# Reading a nanobody interface on an archaeal methyltransferase

The surface this nanobody covers has two neighboring parts: the end of a helix rich in charged side chains, and a C-terminal stretch of histidines and prolines, with a leucine and a tyrosine close by. It belongs to a putative ribosomal RNA large subunit methyltransferase H from Archaea.

Target sequence: MIRVVCVGRLKSEFALLQEEYLKRIRGLGKIEVIEVKQDKDILNHIKRGSTYVCDERGKELTSQEFSNLLKEDVNFVIGGPEGFSMDIPGERISFSKMTFSHQLFRIMLLEQIYRGLCILHNHPYPK

Starting nanobody (VHH, 113 residues): QVQLQESGGGLVQPGGSLRLSCAASGTILSEVDAGWYRQAPGKERELVASIDAVGYTYYAESVEGRFTISRDNVKNTLYLQMNSLKPEDTAMYYCRDYKRKSWGQGTQVTVSS

Computed backbone of the complex, before any changes:
């Protein structure tokens, strides 16, 4: 079970992309995306499994290393545009030292989740 | 509980065509990544074609342009249209549900003059 807990809602164009990637991910596994209004509500939605907090200062992962996180129940946490106002427990991970908008980052995370599941299933990444 | 049942194999001459079907129960093929694999005697099982939950397809280089994967969501059935068949296509063909990690029993395709 993959759980993504996010602060805030997506704009309509990003929301359409999210739905596309959720359909792709659900072709290989189970995923839930939970939008909260405030980062204080994140902990109410963290469930069983390891928790990873998305932070550009976190440990940079390759696609192979990221795929290993998907082998068991996992929670991913994405903050809002202002970051976090409280300490969220979990290991920090990063895709790049570069900074991305939180809306684009959520789509990038979902794409990496699908790619990671393809790696685990030996499924080609379709184009 | 997932059952995948392949059919449509048989003996065909080189250059001929066959359409394989995989009827599914206990899973919804339109909601999962699915594919066709084949295994010839003495070889490893290899991916032939796949289709993801949103409809993107992949083909092995050896079959691209000759084979077409598709599905019928109403019948919950995966298809493999095989055209311009060659002796090298002789194999047992298997349906795969990637999400459920399920295989069908296979259907034999023999391409021989």
């Amino acid at each position: 079970m993959i759980r993504v807990v996010c602060v805030g809602r997506l704009k309509s164009e990003f929301a359409l992309l999210q739905e596309e990637y959720l359909k792709r991910i659900r072709g290989l596994g189970k995923i839930e995306v939970i939008e909260v209004k405030q980062d204080k509500d994140i902990l109410n939605h963290i469930k069983r499994g390891s928790t990873y907090v998305c932070d550009e200062r976190g440990k940079e992962l390759t696609s192979q290393e990221f795929s290993n996180l998907l082998k068991e129940d996992v929670n991913f946490v994405i903050g809002g545009p202002e970051g976090f106002s409280m300490d969220i427990p979990g290991e920090r991970i990063s895709f790049s030292k570069m900074t991305f908008s939180h809306q684009l980052f959520r789509i990038m995370l979902l794409e990496q989740i699908y790619r990671g599941l393809c790696i685990l299933h030996n499924h080609p990444y379709p184009k | 509980q997932v059952q995948l049942q392949e059919s449509g194999g048989g003996l065909v001459q080189p250059g001929g065509s066959l359409r394989l079907s995989c009827a599914a129960s206990g899973t919804i093929l339109s909601e999962v990544d699915a594919g066709w694999y084949r295994q010839a005697p003495g070889k490893e099982r290899e991916l032939v074609a796949s289709i993801d939950a949103v409809g993107y397809t992949y083909y092995a280089e050896s079959v691209e342009g000759r084979f077409t994967i598709s599905r019928d969501n109403v019948k919950n059935t995966l298809y493999l249209q095989m055209n311009s068949l060659k002796p090298e296509d002789t194999a047992m063909y298997y349906c795969r549900d990637y999400k459920r990690k399920s295989w069908g029993q296979g259907t034999q395709v023999t391409v021989s003059s």

All structures and binding effects here are computed, and none is measured. Both chains are numbered sequentially, without an antibody numbering scheme. Each variant is built on and compared with the parent sequence, meaning the best design up to that point.

## CDR1 beside the target's Leu28

The first variant, p.Asp33Tyr, is predicted to be beneficial. The binder's Asp33 lies against target Gly27, Leu28 and His123 and hydrogen bonds to Tyr114. Tyrosine keeps the main-chain hydrogen bond with Gly27, packs against Leu28, Tyr114 and His123, and hydrogen bonds to His123. An aromatic ring probably suits these largely nonpolar surroundings better than a carboxylate does.

Elsewhere in the binder, framework Leu47 now meets target His123, Ser50 hydrogen bonds to that histidine, and Asp52 takes up a hydrogen bond to Tyr114. Tyr33 joins the parent sequence.

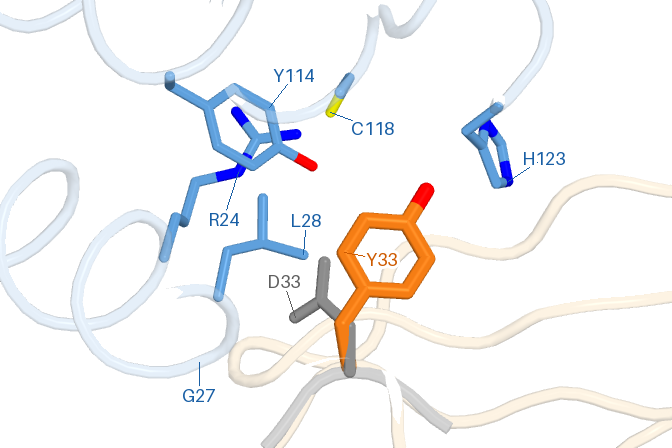
The p.Asp33Tyr edit, with the old side chain in gray, the new one in orange, and target residues including Gly27, Leu28, Tyr114 and His123 in blue. These views use one predicted model apiece and draw its polar contacts as dashes; the text counts only contacts that most of the models share.

## Around CDR2 and the target's charged helix

With p.Tyr58Glu + p.Lys99Asp, predicted binding is sharply reduced. In the parent, CDR2's Tyr58 rests on target His123 and Pro124, while CDR3's Lys99 hydrogen bonds to the backbone of Arg26 and lies along Arg26, Gly27 and Leu28. The variant has no reliable placement on the target. Losing a ring and putting an acid near the carbonyls at a helix end could each be costly, but the two effects cannot be separated.

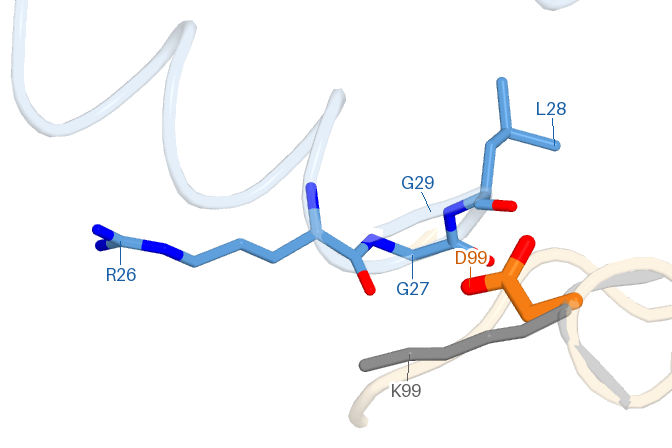
The p.Lys99Asp edit overlaid on the parent's pose, beside target Arg26, Gly27, Leu28 and Gly29.

The single edit p.Ala53Gln ranks far worse. The binder's Ala53, in CDR2, sets its methyl group against target Lys23, whereas glutamine leaves the binding geometry uncertain. There may be too little room beside the helix for a longer side chain.

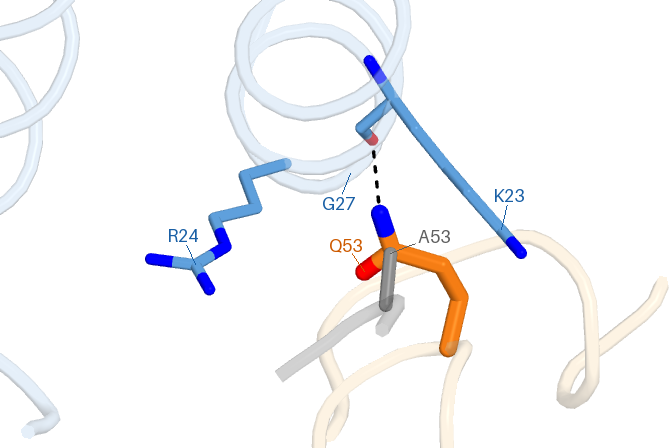
The p.Ala53Gln edit near target Lys23, Arg24 and Gly27.

The calculation strongly disfavors p.Glu31Lys + p.Ala53Gly. Binder position 31, in CDR1, only grazes target Arg26 and Gly27 with either side chain, and Gly53 gives up most of alanine's contact with Lys23. That lost packing, a more flexible loop, or added positive charge near a basic helix might be responsible.

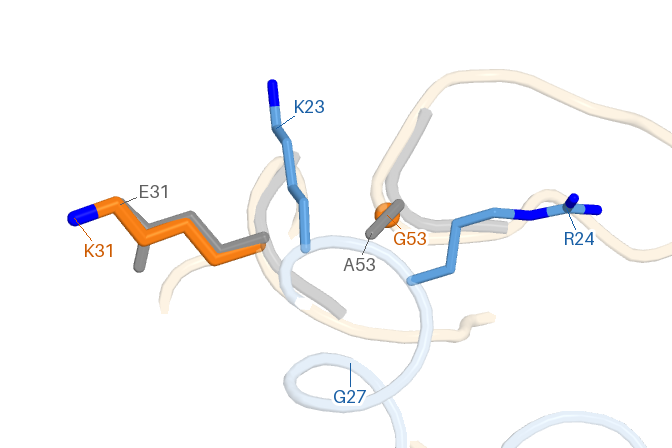
The p.Glu31Lys and p.Ala53Gly edits with target Lys23, Arg24 and Gly27.

Next, p.Ala53Glu + p.Tyr56Glu is predicted to be highly deleterious. The binder's Ala53 and Tyr56 normally lean on target Lys23 and Arg24, respectively, and with two glutamates no dependable complex emerges. Although the charges look complementary, attraction may not make up for losing a close fit against the hydrocarbon stems of these basic residues.

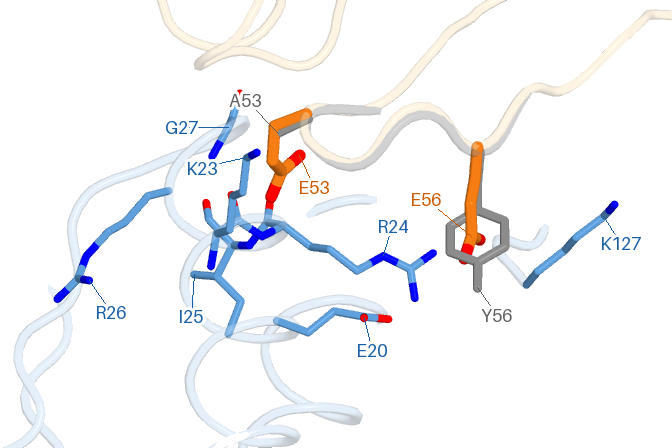
The p.Ala53Glu and p.Tyr56Glu edits superimposed on the parent's pose, near target Glu20, Lys23, Arg24 and Lys127.

## Side chains around the target's Leu28 and His123

Back in CDR1, p.Tyr33Trp ranks worse. Tryptophan retains the main-chain bond with target Gly27 and the packing on Leu28, Tyr114 and His123. It drops the hydrogen bond to His123 and also reaches Cys118 and Pro126. Touching more of the target does not guarantee a better fit, and the double ring may be too bulky here.

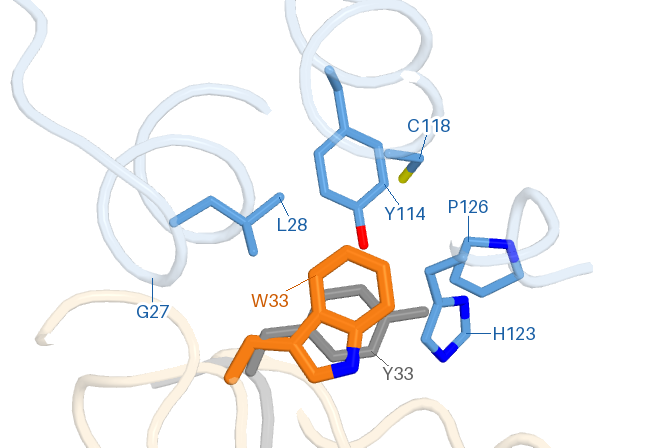
The p.Tyr33Trp edit among target Leu28, Tyr114, Cys118, His123 and Pro126.

In CDR3, p.Tyr98Asn greatly reduces predicted binding. The binder's Tyr98 packs against target Leu28, His121 and His123 and makes a backbone hydrogen bond to His121. With asparagine, the nanobody cannot be positioned with confidence. A short polar amide is probably a poor cover for this patch.

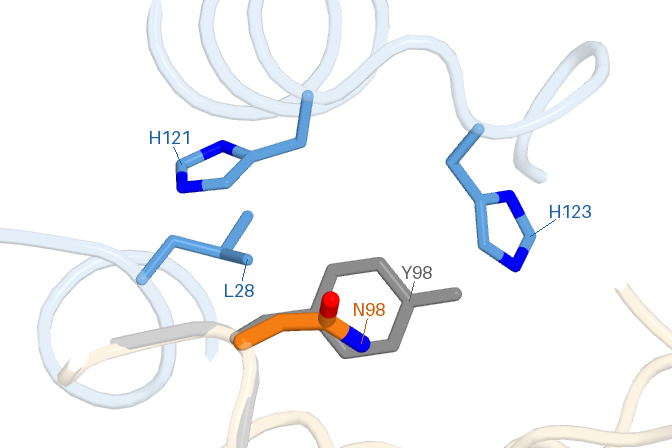
The p.Tyr98Asn edit placed on the parent's pose, with target Leu28, His121 and His123.

At the same position, p.Tyr98Phe is predicted to be neutral. Phenylalanine packs against the same three target residues, though the backbone bond to His121 is absent from its model. This suggests that nonpolar bulk matters here and the hydroxyl is dispensable. The parent keeps Tyr98.

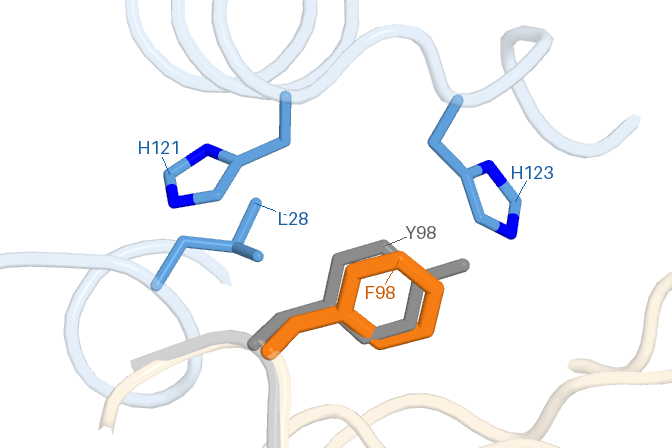
The p.Tyr98Phe edit facing target Leu28, His121 and His123.

Predicted binding is essentially unchanged by p.Lys99Arg. Like lysine, the binder's new arginine hydrogen bonds to the backbone of target Arg26 and lies against Gly27 and Leu28, while its remaining packing shifts from Arg26 to Gly29. Either long, basic side chain seems able to serve at this helix end, and Lys99 stays.

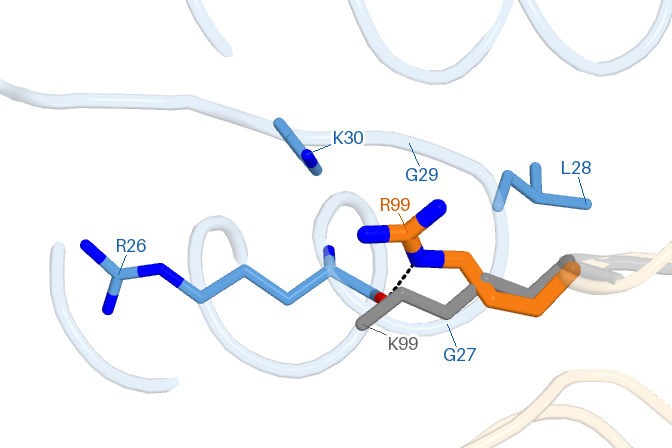
The p.Lys99Arg edit alongside target Arg26, Gly27, Leu28 and Gly29.

In CDR2, p.Ser50Gln is heavily disfavored by the calculation. The binder's Ser50 both touches and hydrogen bonds to target His123, and replacing it leaves no trustworthy pose. Glutamine can also form hydrogen bonds, so its extra length is the likelier problem.

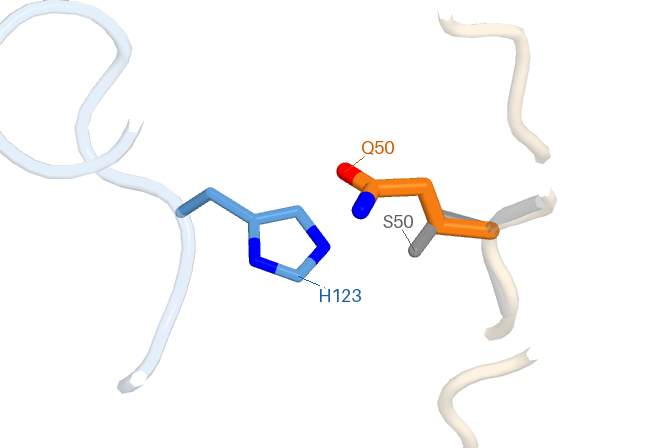
The p.Ser50Gln edit beside target His123.

The pair p.Val54Ala + p.Tyr98Leu improves predicted binding. In CDR2, Val54 touches target Lys23 and Arg24, whereas alanine touches only Arg24. In CDR3, leucine keeps tyrosine's packing on Leu28 and His123, but lacks its contacts with His121 in this model.

The shorter contact list does not explain the gain, and neither edit can be credited alone. It does appear that position 98 can be hydrophobic without being aromatic. Both edits enter the parent sequence.

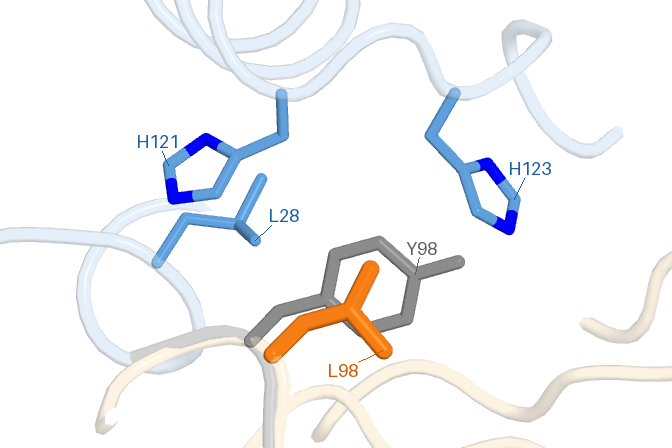
The p.Tyr98Leu edit with target Leu28, His121 and His123.

The variant p.Tyr58Phe ranks about level with this parent. The binder's Tyr58 rests on target Pro124 here, and phenylalanine touches both Pro124 and His123. Aromatic rings pack well against proline, and the hydroxyl seems to add little. Tyr58 is retained.

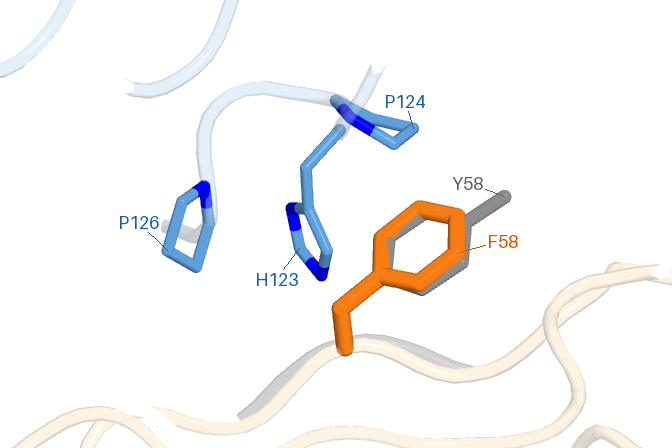
The p.Tyr58Phe edit near target His123, Pro124 and Pro126.

The calculation favors p.Tyr33Phe. The binder's Phe33 preserves the main-chain bond with target Gly27 and all of this parent's packing on Leu28, Tyr114, His123 and Pro126, losing only the hydrogen bond to His123. A partly buried hydroxyl may cost more to strip of water than its bond repays. Since tryptophan lacks that bond too, its poorer ranking more plausibly reflects size or shape. Phe33 is carried forward.

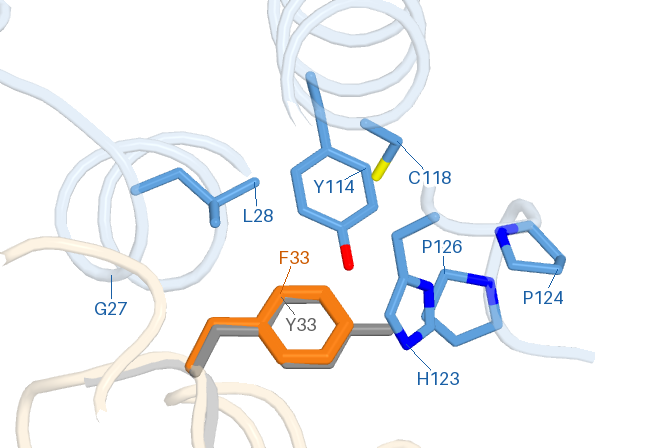
The p.Tyr33Phe edit surrounded by target Gly27, Leu28, Tyr114, His123 and Pro126.

## The rim and the target's C-terminal stretch

One residue earlier in CDR1, p.Val32Asp ranks much worse. Neither valine nor aspartate makes more than glancing contact with target Gly27, and the changes appear elsewhere. The binder's Leu98 loses a backbone hydrogen bond to His121 that it makes in the current parent, Lys99 loses contact with Gly29, and Tyr56 gains contact with Pro126. Val32 may support the shape of the binder's own loops, a job poorly suited to a charged residue.

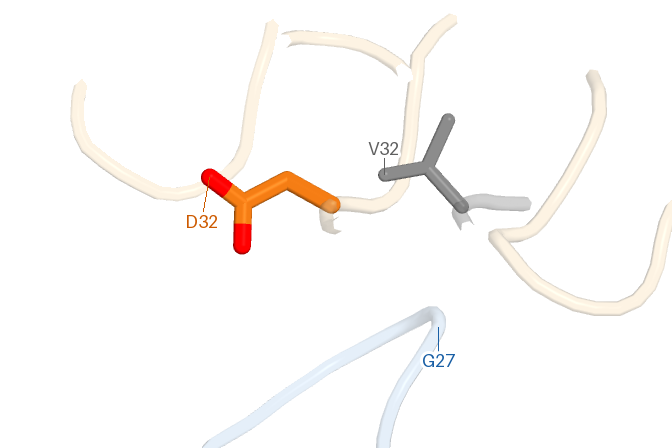
The p.Val32Asp edit near target Gly27.

Predicted binding falls steeply with p.Ser50Val + p.Tyr58Ile, and the variant's placement becomes unreliable. Valine cannot supply the hydrogen bond from the binder's Ser50 to target His123, while isoleucine replaces the flat ring lying on His123 and Pro124 with a branched chain. Either could account for the drop.

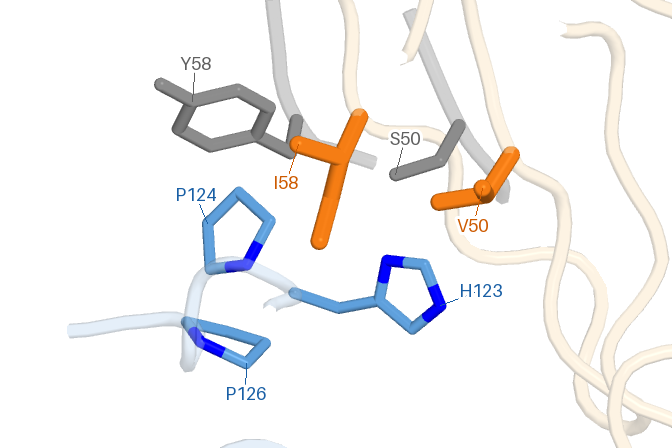
The p.Ser50Val and p.Tyr58Ile edits with target His123, Pro124 and Pro126.

The combination p.Ser50Lys + p.Leu98Ile is predicted to be severely deleterious. In the parent, binder Ser50 bonds to target His123 and Leu98 packs against Leu28, His121 and His123, but the variant yields no convincing pose. Lysine may crowd position 50, as suspected for glutamine. Isoleucine's different branching could also matter, though it is not tested alone.

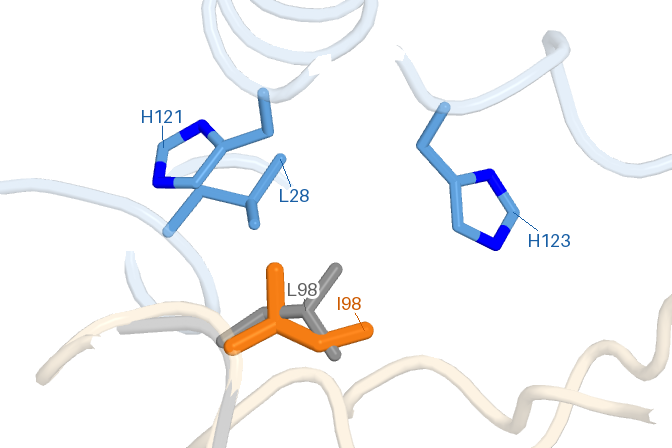
The p.Leu98Ile edit mapped onto the parent's pose, beside target Leu28, His121 and His123.

In CDR2, p.Thr57Ser has a neutral predicted effect. Both side chains merely brush target Pro126 and Lys127, and the neighboring binder residue Tyr56 loses its packing on Glu20 without evident cost. The threonine's methyl group seems to matter little at this edge, and the parent is unchanged.

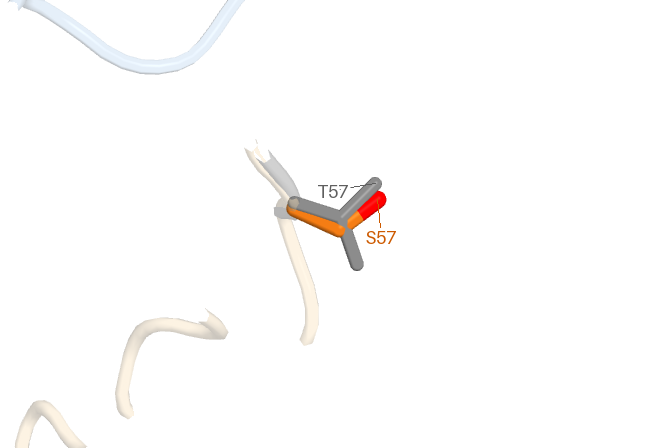
The p.Thr57Ser edit, with no target residue close enough to be drawn.

## What this target wants from a binder

The best design overall combines p.Asp33Phe + p.Val54Ala + p.Tyr98Leu. It ranks far better than the starting nanobody, and its interface is predicted with confidence.

Final sequence: QVQLQESGGGLVQPGGSLRLSCAASGTILSEVFAGWYRQAPGKERELVASIDAAGYTYYAESVEGRFTISRDNVKNTLYLQMNSLKPEDTAMYYCRDLKRKSWGQGTQVTVSS

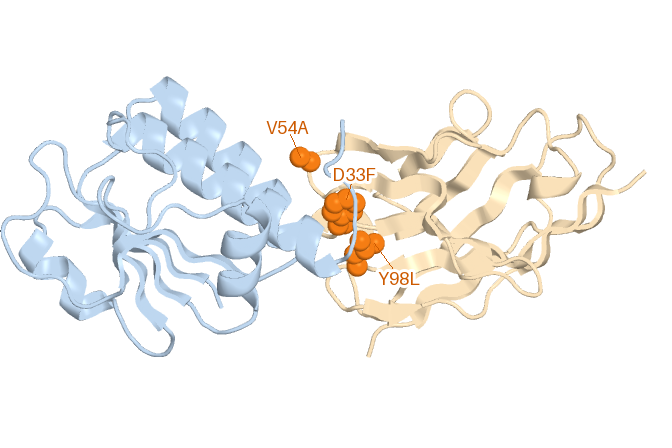
The whole final complex, with the target in pale blue, the binder in pale orange, and side chains that differ from the start as orange spheres.

The predictions favor nonpolar side chains of the right size around the target's Leu28 and His123. Binder position 33 does best with phenylalanine, ahead of tyrosine, with both aspartate and tryptophan ranking below tyrosine. Position 98 accepts tyrosine or phenylalanine, and leucine in the company of Ala54. A small hydrogen-bonding serine at 50 and an aromatic ring at 58 complete the cover over target His123 and Pro124.

Along the target's helix, the favored binder keeps a compact Ala53 against Lys23 and a lysine or arginine at 99 to bond with the backbone of Arg26. Binder Ala54 and Tyr56 rest against Arg24, and Tyr56 also reaches Glu20 and Lys127. Asp52 forms a salt bridge with target Arg24 and a hydrogen bond to Tyr114, although it is never varied.

The calculations argue against lengthening the binder's side chains at 50 or 53, putting a small polar residue at 98, or replacing Val32 with an acid. They also disfavor both paired variants that swap existing contacts for acidic residues, despite the target's basic helix. On this surface, they point toward snug hydrophobic packing framed by a few well-placed polar bonds.